# A nanobody against MraZ: questions along the interface

The target is the transcriptional regulator MraZ, from bacteria, and the binder is a nanobody. Residues are numbered sequentially along each chain shown.

Target sequence: MFLGTYTPKLDDKGRLTLPAKFRDALAGGLMVTKSQDHSLAVYPRAAFEQLARRASKAPRSNPEARAFLRNLAAGTDEQHPDSQGRITLSADHRRYASLSKDCVVIGAVDYLEIWDAQAWQNYQQIHEENFSAASDEALGDIF

Starting nanobody, the first parent sequence: EVQLVESGGGVVQPGGSLRLSCVASRIIYELDPMAWYRQTPGNQRDWLATILGNFMSDYADSVKGRFTVSRDNAKNTVYLQMNSLRPEDTALYYCRDVLDDYWGQGTLVTVSS

The two are predicted to dock like this:
Amino acid sequence: MFLGTYTPKLDDKGRLTLPAKFRDALAGGLMVTKSQDHSLAVYPRAAFEQLARRASKAPRSNPEARAFLRNLAAGTDEQHPDSQGRITLSADHRRYASLSKDCVVIGAVDYLEIWDAQAWQNYQQIHEENFSAASDEALGDIF
Amino acid sequence: EVQLVESGGGVVQPGGSLRLSCVASRIIYELDPMAWYRQTPGNQRDWLATILGNFMSDYADSVKGRFTVSRDNAKNTVYLQMNSLRPEDTALYYCRDVLDDYWGQGTLVTVSS
């Protein structure tokens, strides 16, 4: 379970120190992939392996699931944190998320997100406005 | 066993928007892919979109740029936001638990002037 918000710094070699409380869950390896909102998602390698195993043993194989897994694997970087809990973000991933020195790592329950700190602030401001509008709409749906 | 219930279908004019919801009877792990399909009479179900967590999604070319799949784990719900709707989007829309092969009963979307 990944919870909380952290503000690590990206070093000169593109390394990011993971929060200490997440290191045990990721010690067996992790996957880094691009997210839809121009951030990065980080999840345990074991979770990817479970997904791949279930897809290969599903009661009915389907080409859409295989195509999705292929696309996920092609865009994903597998890593193992070093002895200090650091991972090296590829140049492609750093460019995609527009990462500068100041980063934000966010627990999203089953995975982590890595954001540029300014991009995260901008995202939160937009979502704060959209959350207010969505909350009014959601309340209407309830009633 | 997981039961999936789609809702949010209805009648809309061309160019309009609808948001479909798919509620699961049990918590679905974020790292289990969920998908949307649609079907017209006499045809096979067409894949539209798949989502893993709320970070990795893929779309059929016919809906890319117009449809967005998303997920709200607190509500155990997957959404399909459909914008710029066209008459050819008229269909019965299904959500699917891709790996365990569960389907909902579908929600009807009609796009007509």

Structures and outcomes alike are computed, not measured: what each mutation does is inferred from how a structure prediction model judges the interface.

## CDR3 and CDR1 near target R54

Problem: Does L99V, in the nanobody's CDR3, help or hurt predicted binding?

Solution: Hurts, according to the model, and the parent sequence stays as it was. The parent's L99 packs against target L51, R54 and A55. For V99 the model finds no placement it trusts. Valine is smaller than leucine, so it probably fills this greasy patch less well.

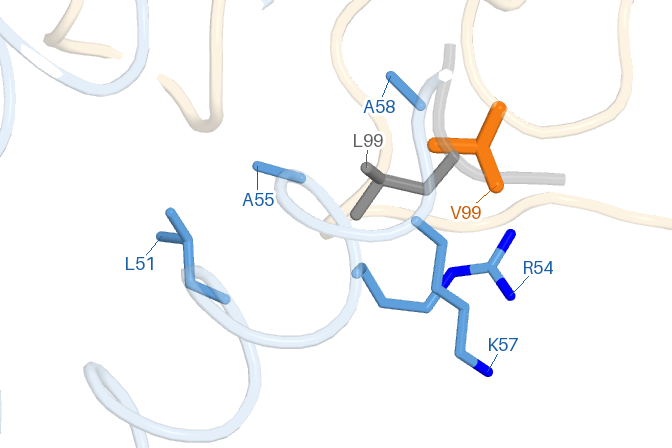
Close-up of L99V, old side chain gray and new one orange, with target residues including L51, R54 and A55 in blue. In every panel, a dashed line is a polar contact in that particular model; the text follows the consensus of the predictions, so the two can differ.

Problem: Is predicted binding to the target diminished in the D32T mutant, which changes CDR1?

Solution: Yes, greatly diminished, so D32 stays. In the parent sequence its negative charge forms a salt bridge with the positive charge of target R54. Threonine is neutral and cannot replace that bridge, which likely explains much of the loss. The model cannot place T32 reliably.

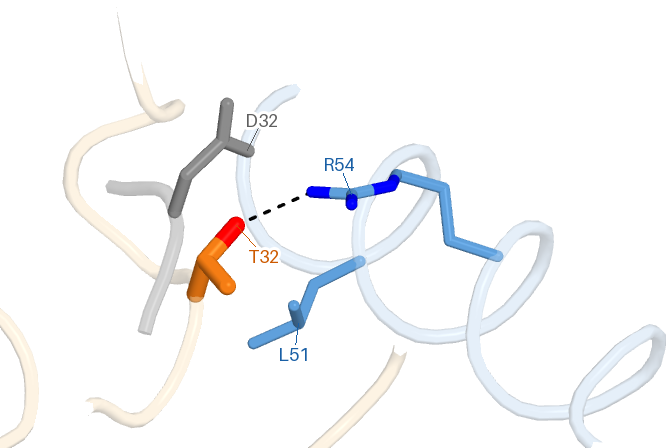
Close-up of D32T, with target residues L51 and R54 in blue.

## CDR2 and CDR1 along the target surface

Problem: If it isn't too much trouble, could you let me know whether S57P, in CDR2, is likely to hurt the interaction with the target?

Solution: No, it is predicted to help, and P57 enters the parent sequence. S57 hydrogen-bonds to target Q36; P57 packs against that same residue instead. Elsewhere, nanobody Y37 gains a hydrogen bond to target E64, while P33, F55 and M56 each lose a contact. With gains and losses mixed, the contacts don't settle why the mutant does better.

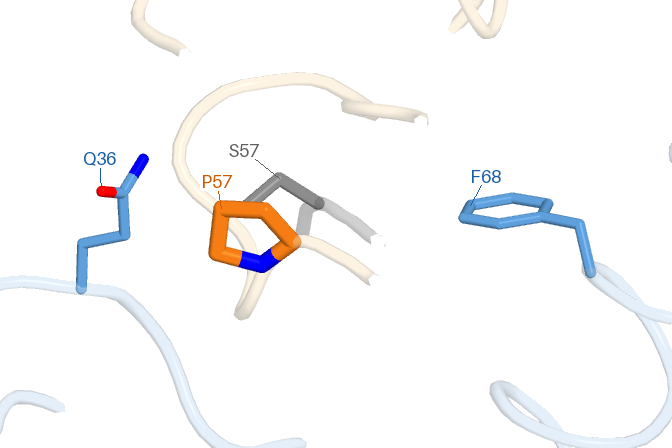
Close-up of S57P, with target residues Q36 and F68 in blue.

Problem: Does L31W, in CDR1, help or hurt predicted binding?

Solution: Helps, by the model's reckoning, and W31 is carried forward. L31 touches only target D110. W31 packs against target Y43, A47, L51 and D110, and its backbone hydrogen-bonds to R54. The large aromatic side chain probably helps by covering more of the surface, enough to outweigh contacts that Y37 and W47 lose with target E64.

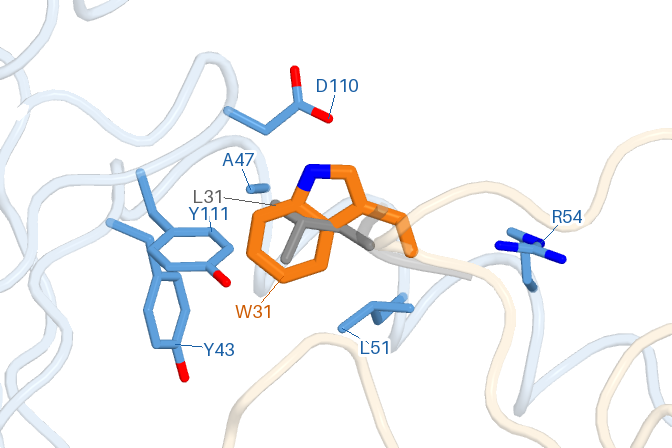
Close-up of L31W, with target residues including Y43, A47, L51, R54 and D110 in blue.

Problem: Is predicted binding to the target diminished in the N54P mutant, another change in CDR2?

Solution: Yes, greatly diminished, and N54 is kept. The asparagine side chain hydrogen-bonds to target Q36 and E113, and its backbone bonds to S35, Q36 and Y111. P54 keeps backbone bonds to S35 and Q36 and packs against A41 and Y111. Proline's side chain cannot hydrogen-bond, a likely part of the cost in this parent sequence.

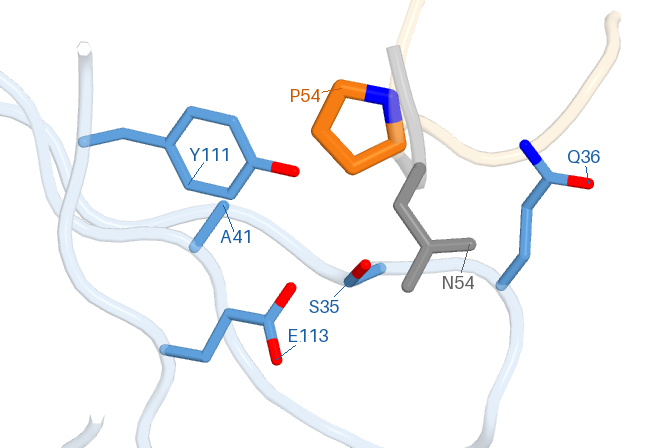
Close-up of N54P, with target residues S35, Q36, A41, Y111 and E113 in blue.

## Across the three CDRs

Problem: Could you let me know, if it isn't too much trouble, whether P33N/F55K/D100E is likely to hurt the interaction with the target?

Solution: Yes, the model expects it to hurt badly, so none of the three mutations is kept. The parent's P33 packs against target F68, F55 sits among T33, A41, Y43, L72 and Y111, and D100 forms a salt bridge with R54. None of the replacements gets a dependable placement. Putting a charged lysine where F55 meets largely nonpolar surface may be costly, but this mutant cannot separate the three effects.

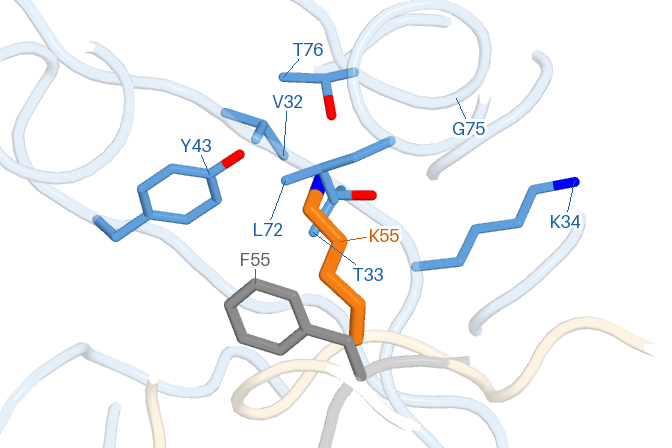
Close-up of F55K laid onto the earlier design's pose, with target residues including T33, K34, Y43 and L72 in blue.

Problem: Does D58H, in CDR2, help or hurt predicted binding?

Solution: Hurts, and severely, in the model's view; D58 remains. The aspartate makes only marginal contact with target N71, and H58 makes no steady contact at all. Yet the whole predicted pose shifts: W31 loses L51 and its backbone bond to R54, while nanobody E30 comes close to target D110, another negative charge. That repulsion may contribute, though the contacts don't show why the pose moves.

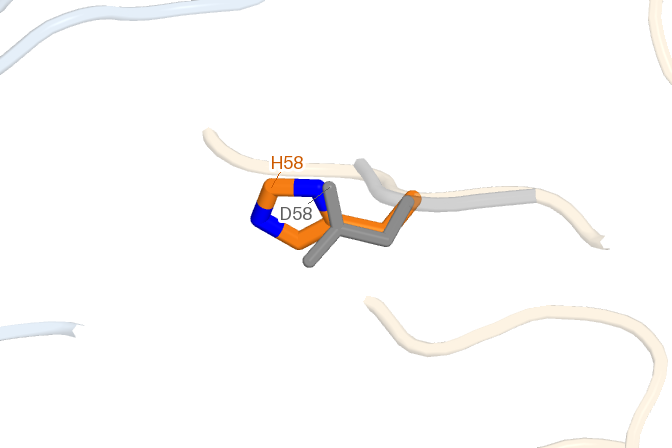
Close-up of D58H, with the old binder laid onto the new pose and no target residue near enough to be drawn.

Problem: Is predicted binding to the target diminished in the F55Y/R96Q/D101Q mutant, which alters CDR2 and CDR3?

Solution: Yes, very much so, and the parent sequence is unchanged. R96 forms a salt bridge with target E64 and a hydrogen bond to N62, D101 also packs against N62, and F55 holds its largely nonpolar site. The model trusts no placement for the new residues. Neutral glutamine cannot keep the salt bridge made by R96, a plausible loss, but the blame cannot be divided.

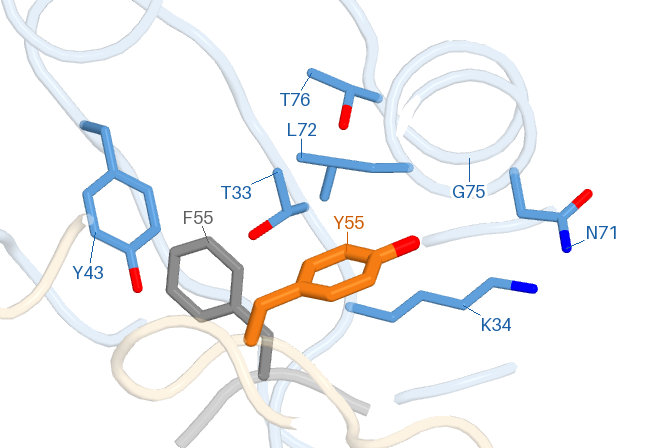
Close-up of F55Y, with target residues including T33, K34, Y43, N71 and L72 in blue.

Problem: Would you mind saying whether E30V/N54P/V98S, with one mutation in each CDR, is likely to hurt the interaction with the target?

Solution: Yes, it is predicted to hurt, so all three are dropped. V30 packs against target D110 and Y111, where E30 makes only slight contact, and S98 keeps the backbone hydrogen bond to N62. P54 retains a backbone bond to S35 but loses the others, including the side chain's bonds to Q36 and E113. Those polar losses may matter, as may the contacts P33 and F55 give up; the mutant does not isolate either.

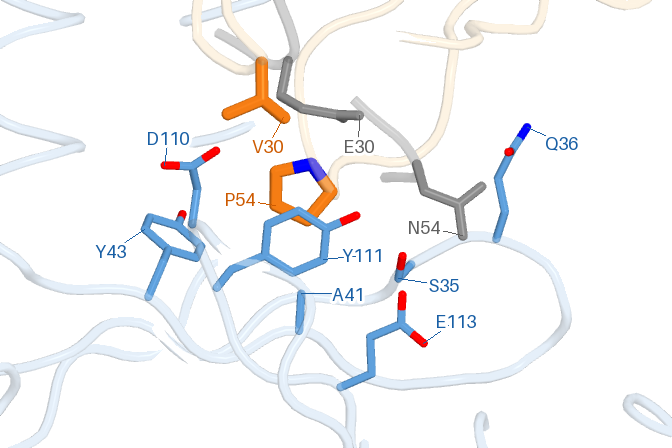
Close-up of N54P and E30V, with target residues including S35, Q36, D110, Y111 and E113 in blue.

Problem: Does D58T/R96Q/L99K, spanning CDR2 and CDR3, help or hurt predicted binding?

Solution: Hurts, by a wide margin in the model, and nothing is carried forward. R96 again gives up its charge opposite target E64. L99, which packs against R54, A55 and A65, becomes a lysine, whose positive charge would probably be unwelcome beside R54. No new side chain is placed with confidence, and the separate effects remain unknown.

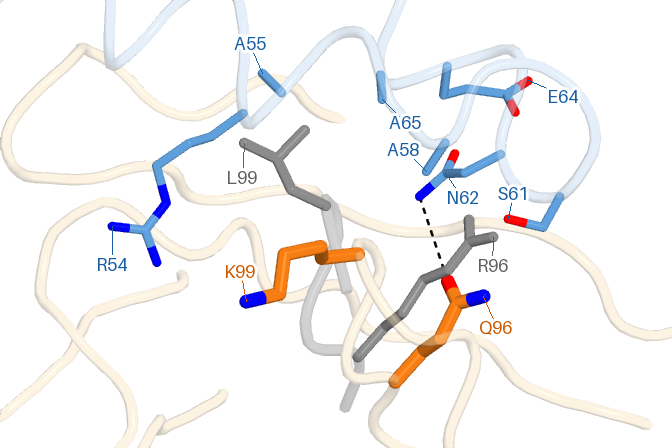
Close-up of L99K and R96Q, with target residues including R54, A55, N62, E64 and A65 in blue.

## Positions 33, 54 to 56, and 98 to 99

Problem: Is predicted binding to the target diminished in the P33L/N54P/V98S mutant?

Solution: No; it is enhanced in the model, and all three mutations join the parent sequence. L33 packs against target A65 and L69 in place of P33's contact with F68. P54 keeps a backbone bond to Q36 and packs against Y111, while S98 keeps its backbone bond to N62. The larger nonpolar L33 may offset what N54 gives up, but the gain belongs to the combination.

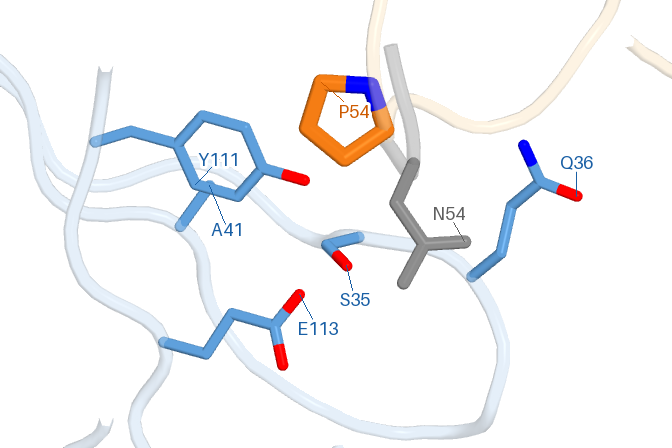
Close-up of N54P, with target residues S35, Q36, A41, Y111 and E113 in blue.

Problem: If it's no trouble, is P54Y/M56F/L99K, in CDR2 and CDR3, likely to hurt the interaction with the target?

Solution: Yes, the model expects it to hurt, and the parent sequence stands. Y54 keeps the backbone bond to target Q36 but trades packing on Y111 for packing on Q36. F56 gains contacts with K34 and Y96. K99 leaves R54 and A55 for A58, perhaps because its charge is repelled by R54. That fits the result without proving which mutation drives it.

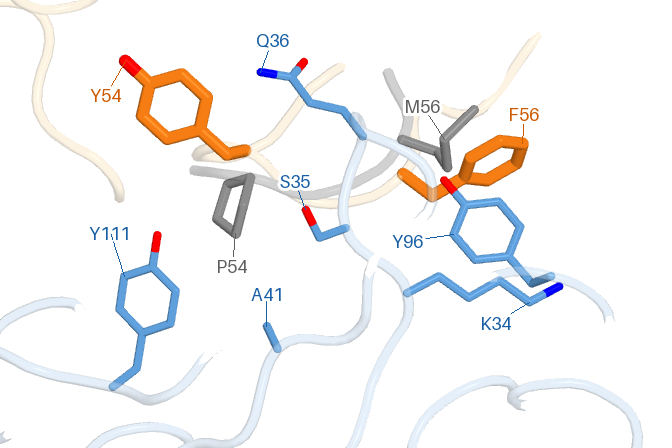
Close-up of M56F and P54Y, with target residues including K34, Q36, Y96 and Y111 in blue.

Problem: Does F55L/S98L/L99M, in CDR2 and CDR3, help or hurt predicted binding?

Solution: Helps, the model suggests, and all three are carried forward. L55 keeps target Y43 and L72 but gives up T33 and a backbone bond to Q36. L98 swaps a backbone bond to N62 for packing on N62 and A65, and M99 packs against A55 and A58. Nonpolar side chains at 98 and 99 suit this alanine-rich patch, a reasonable but unisolated explanation.

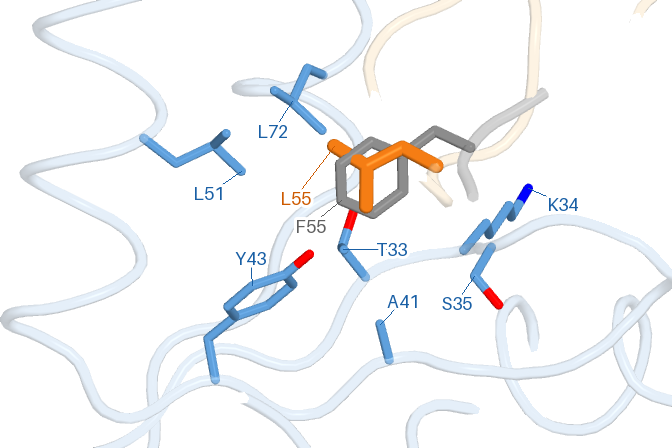
Close-up of F55L, with target residues including T33, K34, Y43 and L72 in blue.

## CDR2 position 55 and CDR3 position 98

Problem: Is predicted binding to the target diminished in the L55W mutant?

Solution: Yes, greatly diminished, so L55 stays. This is surprising from contacts alone: W55 keeps target Y43 and L72 and adds T33, F48 and L51. Tryptophan is much bulkier than leucine and may strain the fit, but the contacts don't demonstrate that.

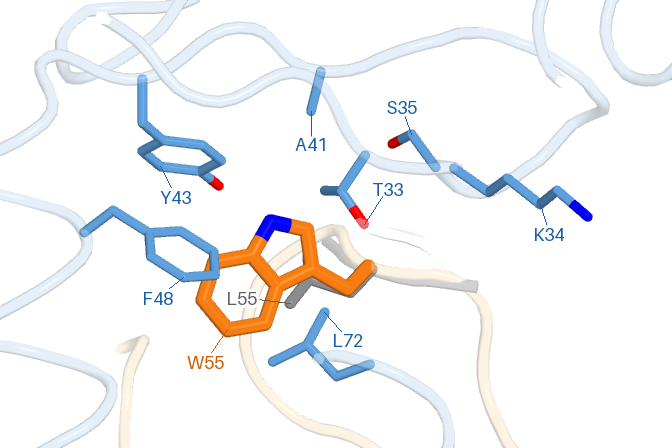
Close-up of L55W, with target residues including T33, Y43, F48 and L72 in blue.

Problem: Could you tell me, if it isn't a bother, whether L98V is likely to hurt the interaction with the target?

Solution: Yes, it is predicted to hurt severely, and L98 is retained. L98 packs against target N62 and A65; the smaller V98 only grazes them and P59. L33 also loses L69, though L52 gains L51. The shorter side chain probably leaves this patch poorly filled.

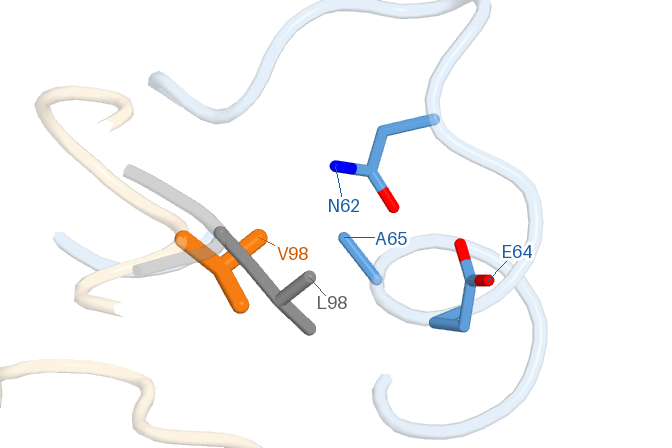
Close-up of L98V, with target residues N62, E64 and A65 in blue.

## The complete interface

The overall best is the parent sequence that emerges from F55L/S98L/L99M. It is predicted to be far better than the start, and carries L31W, P33L, N54P, F55L, S57P, V98L and L99M.

Final nanobody sequence: EVQLVESGGGVVQPGGSLRLSCVASRIIYEWDLMAWYRQTPGNQRDWLATILGPLMPDYADSVKGRFTVSRDNAKNTVYLQMNSLRPEDTALYYCRDLMDDYWGQGTLVTVSS

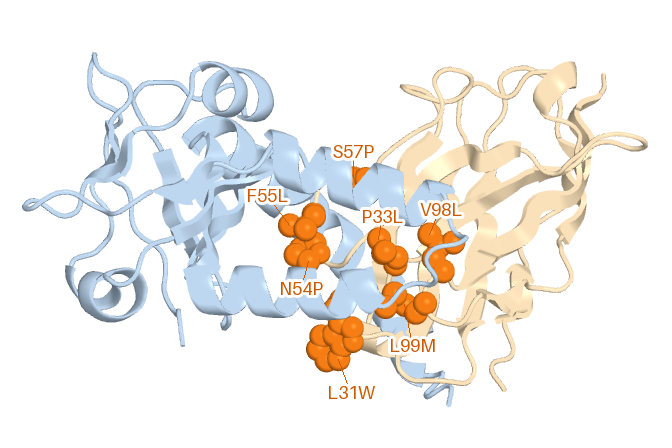
The whole final complex, target pale blue and binder pale orange, with the side chains that differ from the start as orange spheres.

## What this target wants from a binder

The predictions favor nonpolar side chains of fitted size against the target's helices. Leucine at 33 reaches A65, F68 and L69; leucine at 98 covers N62 and A65, and trimming it to valine is costly. Position 99 favors leucine or methionine over valine, and lysine there appears only in losing combinations. At 55, leucine sits well against Y43 and L72, while tryptophan is too much; lysine and tyrosine fail there only alongside other mutations.

Size does pay at 31, where tryptophan beats leucine. In CDR2, proline at 57 is favored on its own. Proline at 54 depends on its surroundings: it fails alone and in one combination, yet belongs to another that improves.

Charge matters too. The predictions favor keeping R96 opposite target E64, although its loss is tested only in combinations. They also favor an acid at 32, where threonine fails, though its bridge to R54 is not among the final design's contacts. D58 is best left alone: histidine fails there by itself, and the final design has D58 bonding to N71. E30, close to the like-charged D110, remains an open question, since its only replacement comes in a losing combination.